Substitutions in a minibinder against ribosomal protein eS17

The target is eS17, a protein of the small ribosomal subunit, from Heimdallarchaeum. The binder is a helical miniprotein of 93 residues. All structures and outcomes here are computed, with each effect coming from a comparison of predicted complexes rather than a measurement.

Target sequence: MGNVRTSQIKKLAKQIVRDFHDQLNLDFQNNKHVVEQVCSPMTKHMRNRIAGYVTRIMRKFQDKTIQVLEEL

Starting binder: DEDIFKILKIFIKIKKIFKEYENKKISASKFEKIASELFKELLKVLKKIHKKVGDEAEKIIKSLQEAFKKGKSFEEYKKDLKKLEKFVQEKLQ

Computed backbone of the complex, before any changes:
Amino acid sequence: MGNVRTSQIKKLAKQIVRDFHDQLNLDFQNNKHVVEQVCSPMTKHMRNRIAGYVTRIMRKFQDKTIQVLEEL
Amino acid sequence: DEDIFKILKIFIKIKKIFKEYENKKISASKFEKIASELFKELLKVLKKIHKKVGDEAEKIIKSLQEAFKKGKSFEEYKKDLKKLEKFVQEKLQ
Repeated sequence: MGNVRTSQIKKLAKQIVRDFHDQLNLDFQNNKHVVEQVCSPMTKHMRNRIAGYVTRIMRKFQDKTIQVLEEL
Repeated sequence: DEDIFKILKIFIKIKKIFKEYENKKISASKFEKIASELFKELLKVLKKIHKKVGDEAEKIIKSLQEAFKKGKSFEEYKKDLKKLEKFVQEKLQ
């Protein structure tokens, strides 16, 4: 199984949020397009997994569970 | 796979530094230094996986860096980076 593990997916998502939060929002489709643009050599399945976790992180900012990027 | 994860991390960092330079958050000197370091890290992983792919990627990277130093626009540099990304994607599938 050469797949990128869930912990690695979370790490990539956190990195993308830290680096590109100004292009991210609460809309999964927007976040999926941003992930595709910033992380090219990946499968569609992996892109969707990363985008899902990115969207969850953005919702935490919206509901103030997280307030600053350093909390990631 | 750990090597694929490393490649993805490095490309995200490269895109970040290109964005920071475009947004004037860093100097041209700092941009070139950081980009060069990231390209070296990328090449190390690529050569580990596939020496011939890494050698070809090295030629592409040297060419795009030299062209930018000689006055190619940043917009063209971004297009050249996309070509590198496509090359890597195709060779690692």

The site is mostly helical. One stretch of the target presents Gln8, Lys11, Leu12, Gln15, Ile16, Asp19, Phe20 and Asp22. Another runs from Glu36 through Cys39 into a loop of Ser40, Pro41 and Met42, with Met46 just beyond. The binder lays its first helix along the site, while its fourth helix meets the loop. Each variant is made from, and compared with, the best design so far, which I'll call the working design.

With I4M, the binder is predicted to hold the target about as firmly as before. Binder Ile4, in the first helix, has no steady contact, and the longer methionine only grazes target Met1 and Gly2. That seems too little to matter, so Ile4 stays.

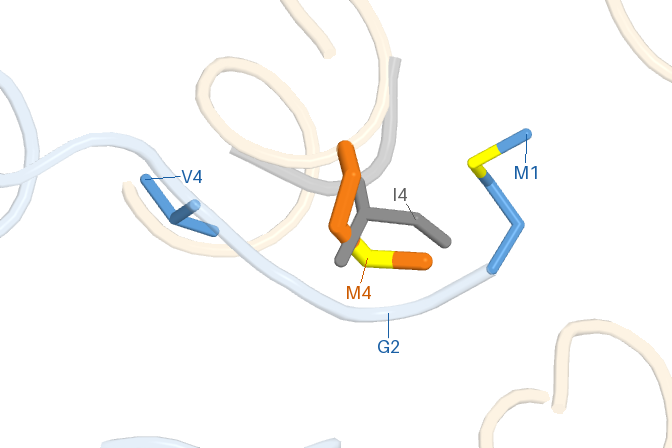
I4M near target Met1, Gly2 and Val4, with the old side chain in gray, the new one in orange and target residues in blue. These views use one predicted model apiece and draw its polar contacts as dashes; the text goes by what most predictions agree on, which may be fewer bonds.

With K15H in place, the binder appears in the model to outbind the working design. In the first helix, lysine and histidine both hydrogen bond to the backbone of target Gln37 and rest against Val38. What's new is that binder Lys82, in the fourth helix, also bonds to the Gln37 backbone. Perhaps the shorter, largely neutral histidine makes it easier for another lysine to approach. K15H is carried forward.

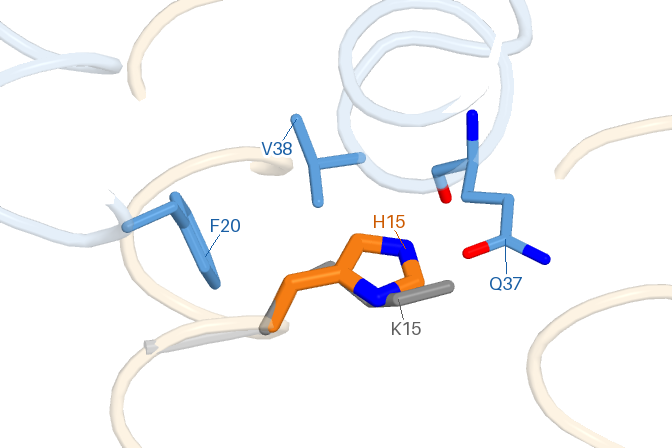
K15H beside target Phe20, Gln37 and Val38.

The way I see it, L8W plus K19W is a large loss for predicted binding. At binder position 8, tryptophan keeps leucine's contacts with target Leu12, Pro41 and Met42 and adds Met46. Farther along the helix, binder Lys19 has a hydrogen bond to the backbone of target Asp19, packing against Phe20 and a salt bridge with Asp22, whereas tryptophan just brushes Asp22 and Gln23. I suspect those lost interactions, but crowding at position 8 could contribute too. Neither substitution is kept.

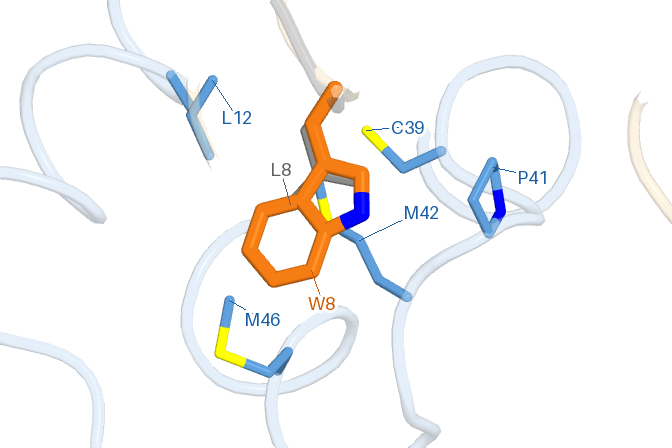
L8W among target Leu12, Cys39, Pro41, Met42 and Met46.

In this binder, Q89L does not appreciably alter computed binding. Binder Gln89, in the fourth helix, lies against target Pro41 and hydrogen bonds to the Met42 backbone. Leucine's side chain can't make that bond and sits against Ser40 instead. Elsewhere, binder Leu8 loses target Pro41 and Met42, while binder Lys82 gains a bond to the target's Glu36 backbone. The changes may roughly cancel, and Gln89 stays.

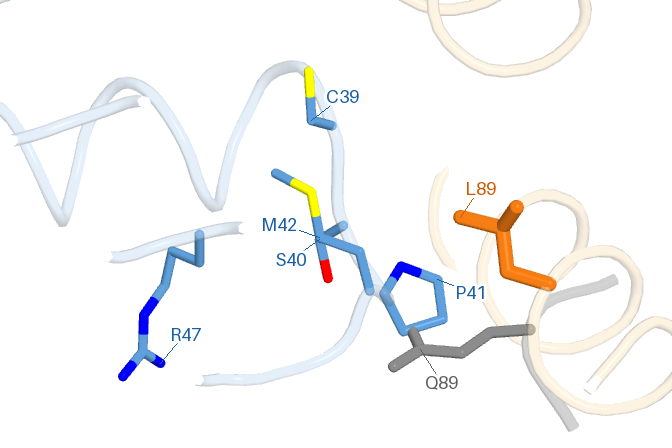
Q89L with target Cys39, Ser40, Pro41, Met42 and Arg47.

Here's the takeaway for F5L: predicted binding deteriorates sharply. Binder Phe5, early in the first helix, spreads its ring across target Gln8, Lys11 and Leu12. Leucine keeps Gln8 and Leu12 but misses Lys11. Since leucine is also hydrophobic, I infer that shape or coverage matters in this working design. Phe5 stays.

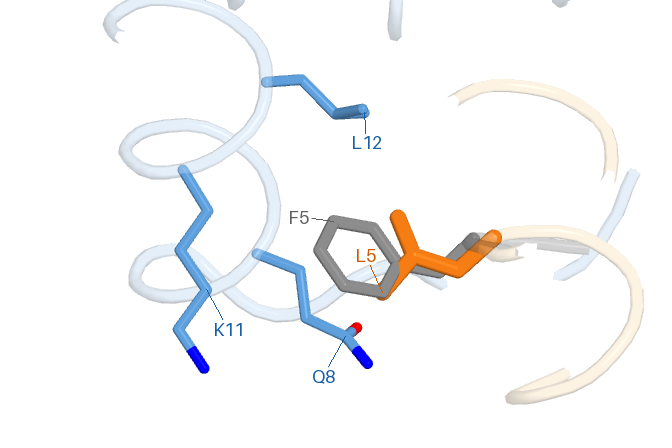
F5L facing target Gln8, Lys11 and Leu12.

If F5N is engineered into this binder, the target is expected to find it a much looser partner. Asparagine retains only target Gln8, giving up the ring's contacts with Lys11 and Leu12, and binder Glu2 loses its hydrogen bond to target Gln8. A small amide is probably a poor cover for this partly greasy surface. The substitution is dropped.

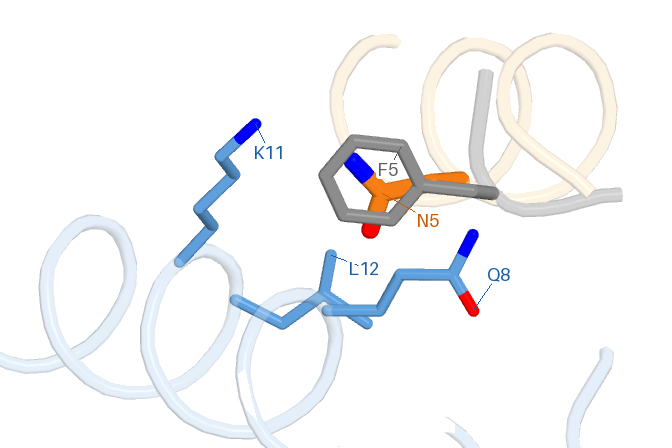
F5N next to target Gln8, Lys11 and Leu12.

With F5D, the modelled binder holds the target far less firmly. Aspartate likewise touches only target Gln8, and forms no salt bridge with Lys11 despite the opposite charge. The hydrogen bonds from binder Glu2 to target Gln8 and from binder Gln89 to the target's Met42 backbone also disappear. Putting a charge near target Leu12 may add to the cost of lost packing. The working design is unchanged.

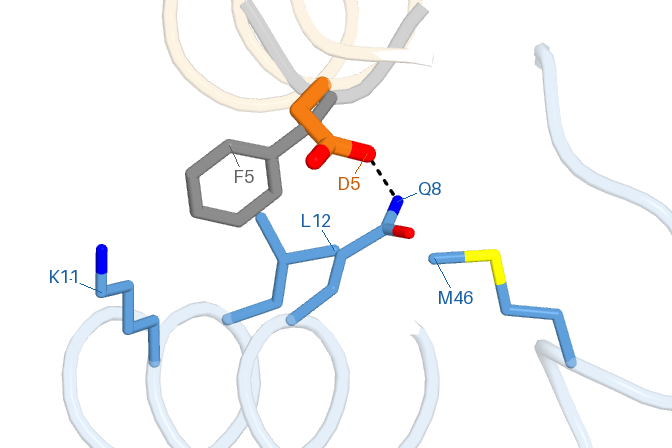
F5D with target Gln8, Lys11, Leu12 and Met46.

With F11T in place, the binder is predicted to outperform the working design. Binder Phe11, midway along the first helix, leans on target Pro41, while threonine hydrogen bonds to the backbone of Ser40. Binder Leu8 now contacts that serine too, although binder Glu85 lets go of it. Loops often leave backbone groups available, so a small hydroxyl-bearing residue plausibly fits better here than a bulky ring. F11T joins K15H in the working design.

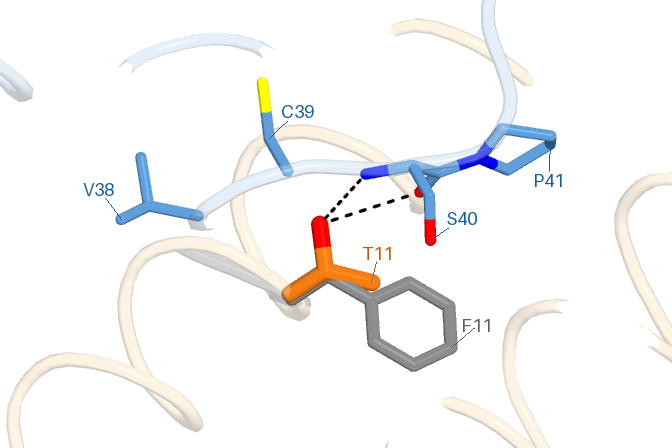
F11T beside target Val38, Cys39, Ser40 and Pro41.

To my eye, F5D together with Q89N is a major loss for computed binding. Binder Asn89 preserves glutamine's contact with target Pro41 and its bond to the Met42 backbone. Binder Asp5 hydrogen bonds to target Gln8, but Glu2 no longer does, and the ring's packing on target Lys11 and Leu12 is gone. F5D alone was already costly, so it is the likelier cause. Both are discarded.

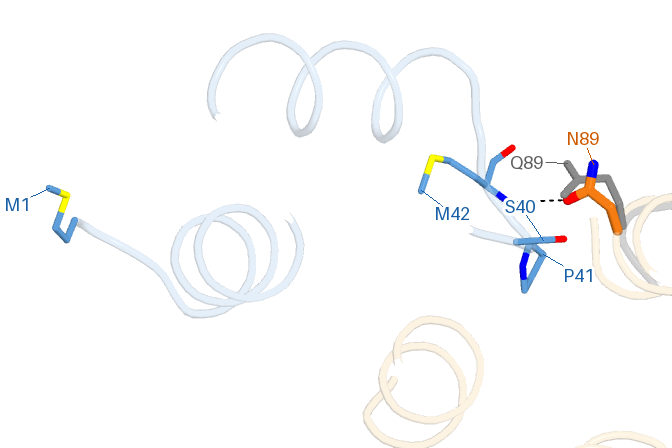
Q89N near target Met1, Ser40, Pro41 and Met42.

In this binder, Q93N leaves predicted binding essentially unchanged. Gln93 is the binder's C-terminal residue and has no consistent contact, and asparagine makes only a glancing one with target Met1. Shortening an amide this far out presumably changes little. Gln93 stays.

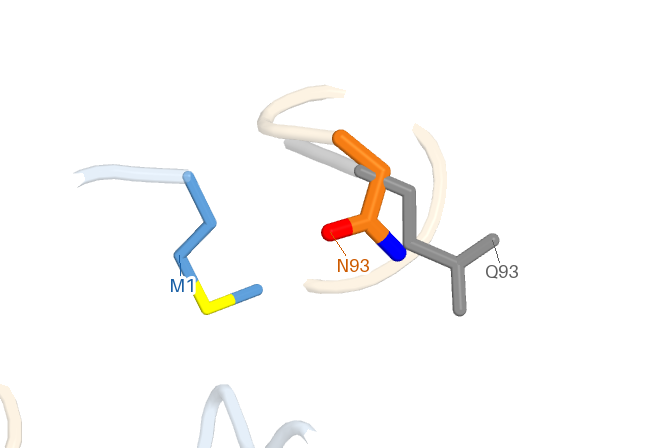
Q93N near target Met1.

The takeaway for I7V is that modelled binding holds steady. Binder position 7 is in the first helix, where isoleucine and valine both just skim target Ser40 and Pro41. The missing methyl group apparently does little at the interface. Ile7 is retained.

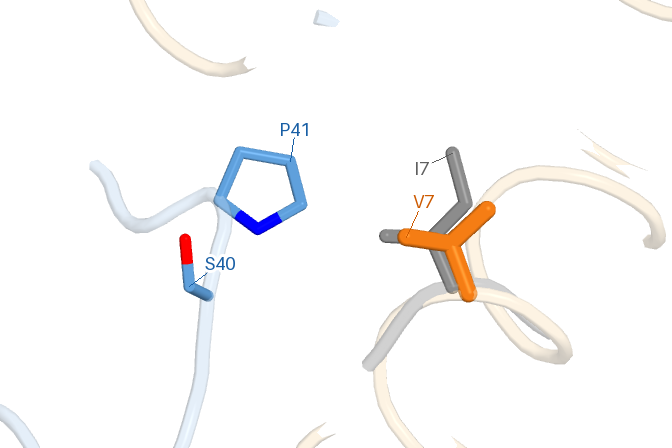
I7V alongside target Ser40 and Pro41.

If Q89W is built into this binder, the target should, by prediction, find it much the same partner. Tryptophan trades glutamine's Pro41 contact and Met42 backbone bond for packing on target Ser40 and Met42 and a bond to the Ser40 backbone. Binder Leu8 meanwhile loses target Ser40 and Pro41, while binder Glu85 regains contact with Ser40. As with leucine, contacts around the loop seem to shuffle without net benefit. Gln89 stays.

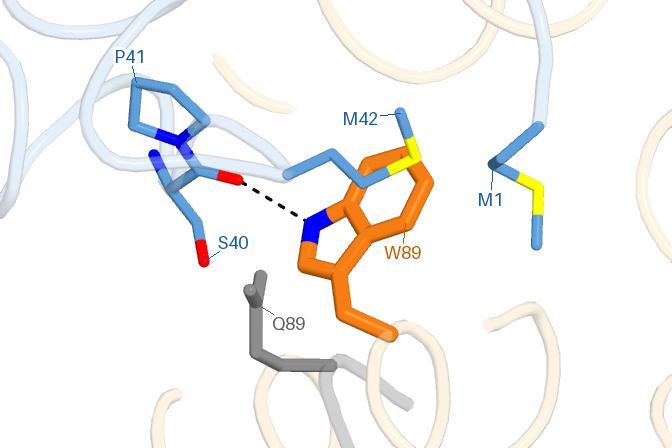
Q89W with target Met1, Ser40, Pro41 and Met42.

With F5D and K16G, the binder is expected to hold the target much less firmly. Binder Asp5 again reaches only target Gln8. Binder Lys16 packs against target Asp19 and forms a salt bridge with it, while glycine is left with a faint touch on Phe20. Glycine also tends to destabilize helices, but F5D could explain the drop by itself, so the value of Lys16 remains open. Neither is kept.

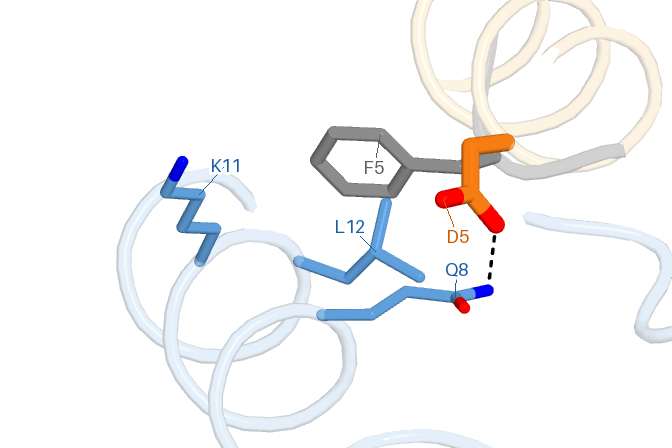
F5D against target Gln8, Lys11 and Leu12.

With F5Y and K9M in place, the binder appears in the prediction to outbind the working design. Tyrosine keeps target Gln8 and Leu12, gives up Lys11, and adds Arg5 and Met46. One turn along, binder Lys9 hardly reaches target Leu12, but methionine lies across Lys11, Leu12 and Gln15. A flexible, uncharged chain should suit that leucine and the aliphatic stems around it. Binder Thr11 exchanges its Ser40 backbone bond for packing on target Cys39, and binder Lys82 and Glu85 both hydrogen bond to target Ser40. The credit can't be divided between the substitutions, and both are carried forward.

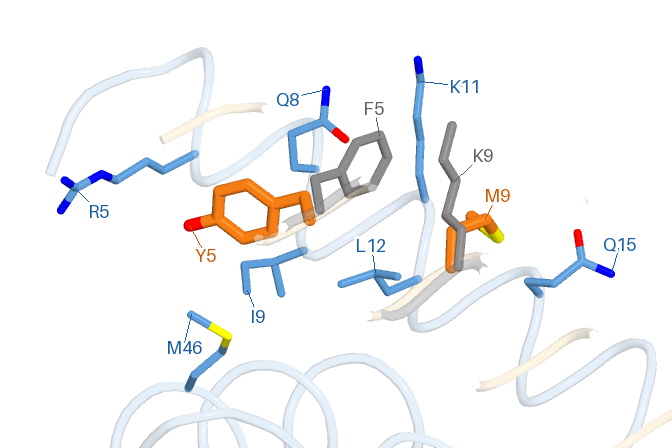
F5Y and K9M among target Arg5, Gln8, Ile9, Lys11, Leu12, Gln15 and Met46.

The way I see it, Y5D is a loss for predicted binding. Aspartate keeps target Gln8 but abandons Arg5, Leu12 and Met46. Binder Leu8 also loses target Met46, and binder Ile12 loses target Leu12, so hydrophobic packing thins beyond the substituted position. The penalty is milder than with F5D, possibly because binder Met9 now covers part of this surface. Tyr5 stays.

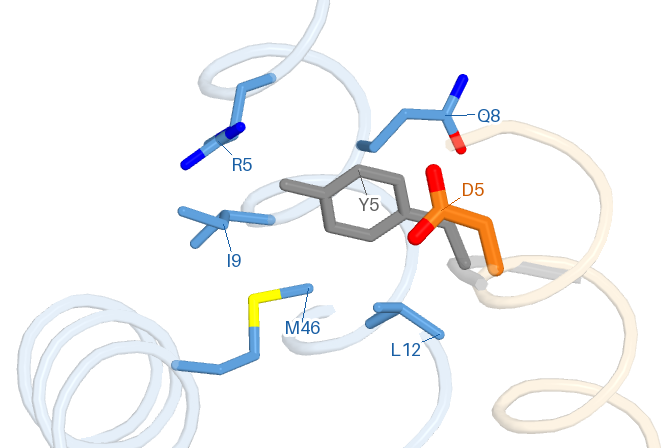
Y5D with target Arg5, Gln8, Ile9, Leu12 and Met46.

In this binder, Y5P makes little difference to computed binding. Proline contacts target Val4 and Gln8, losing tyrosine's reach to Arg5, Leu12 and Met46. At the loop, binder Thr11 recovers its bond to the target's Ser40 backbone, while binder Lys82 and Glu85 lose their bonds to that serine. Proline is easier to accommodate near the start of a helix, but the contacts don't really explain this tolerance. Tyr5 is retained.

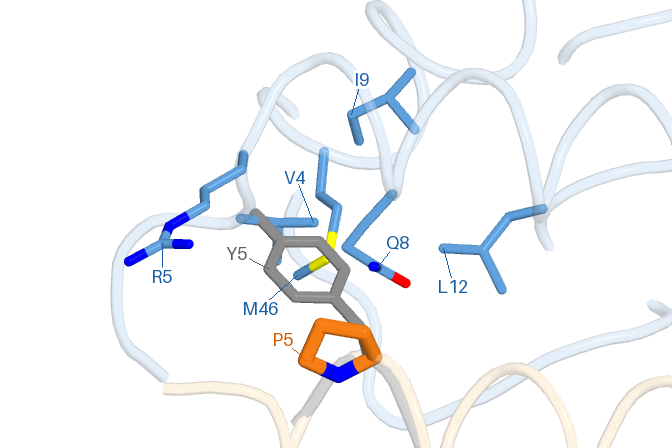
Y5P near target Val4, Arg5, Gln8, Ile9, Leu12 and Met46.

Here's the takeaway for Y5T: predicted binding stays about level. Threonine keeps target Gln8 and Leu12 but not Arg5 or Met46, and binder Leu8 loses target Met46 as well. Leucine made the same direct contacts earlier and fared far worse, so context seems to matter. My guess is that binder Met9, by covering target Lys11 and Leu12, makes a ring at position 5 dispensable. The working design keeps Tyr5.

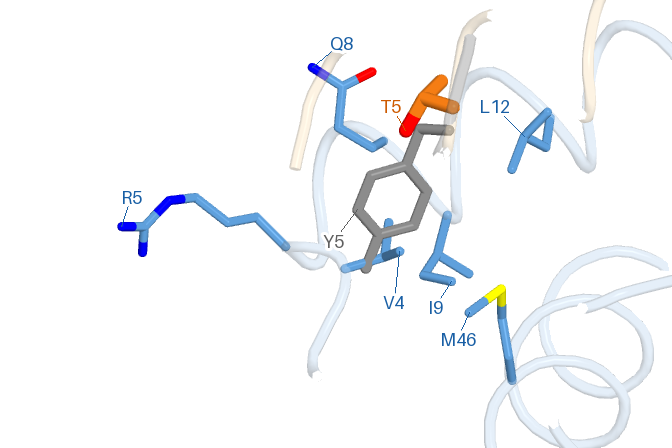
Y5T beside target Val4, Arg5, Gln8, Ile9, Leu12 and Met46.

If I12M and K82L are engineered into this binder, the target is predicted to find it a looser partner. At binder position 12, methionine matches isoleucine's contacts with target Leu12, Gln15, Ile16 and Cys39. Binder Leu82 has no lasting contact, forfeiting lysine's hydrogen bonds to target Ser40 and the backbones of Glu36 and Gln37. Binder Tyr5 and Leu8 also slip off target Met46. The missing lysine is the natural suspect, though neither substitution is tested alone. Both are dropped.

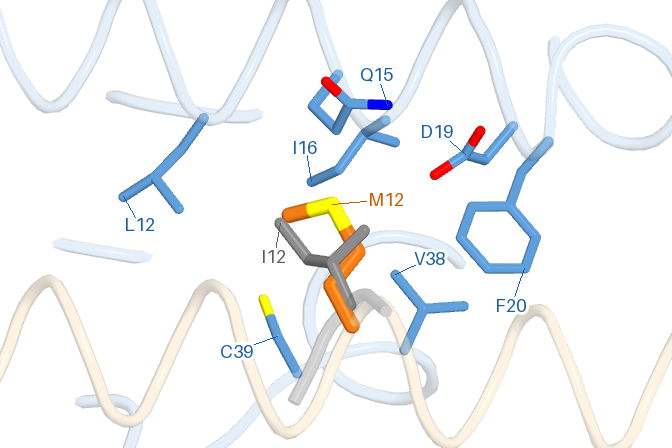
I12M among target Leu12, Gln15, Ile16, Asp19, Phe20, Val38 and Cys39.

The best design overall carries F5Y, K9M, F11T and K15H. Its predicted binding is far better than the starting binder's, and its interface is modelled with confidence.

Final binder: DEDIYKILMITIKIHKIFKEYENKKISASKFEKIASELFKELLKVLKKIHKKVGDEAEKIIKSLQEAFKKGKSFEEYKKDLKKLEKFVQEKLQ

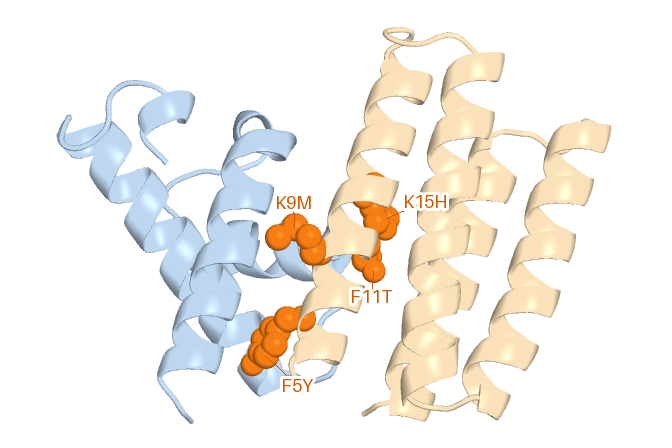
The whole final complex, with the target in pale blue, the binder in pale orange and the side chains that differ from the start as orange spheres.

So what does this target want? The predictions favor a first helix that covers target Leu12, Ile16, Cys39, Pro41 and Met46 with hydrophobic side chains, here binder Leu8 and Ile12, joined by the Tyr5 and Met9 pair. With lysine at position 9, position 5 needs its ring over the leucine, asparagine or aspartate tried. With Met9 present, threonine and proline do about as well as tyrosine. Beside the target's loop, the predictions prefer a small threonine to phenylalanine at binder position 11, and against target Gln37 and Val38 they prefer histidine to lysine at position 15.

Around that core, the favored design keeps polar side chains: binder Lys16 and Lys19 facing target Asp19 and Asp22, Lys82 bonding to the target's Glu36 and Gln37 backbones, and Glu85 at target Ser40. The support for those lysines comes from contacts and paired substitutions, so it is less direct. Binder positions 4, 7, 89 and 93 tolerate the substitutions tried without a clear gain. What the predictions disfavor most consistently is aspartate at position 5, and they also argue against the pairs L8W with K19W and I12M with K82L, each of which replaces a hydrogen-bonding lysine with a hydrophobic residue.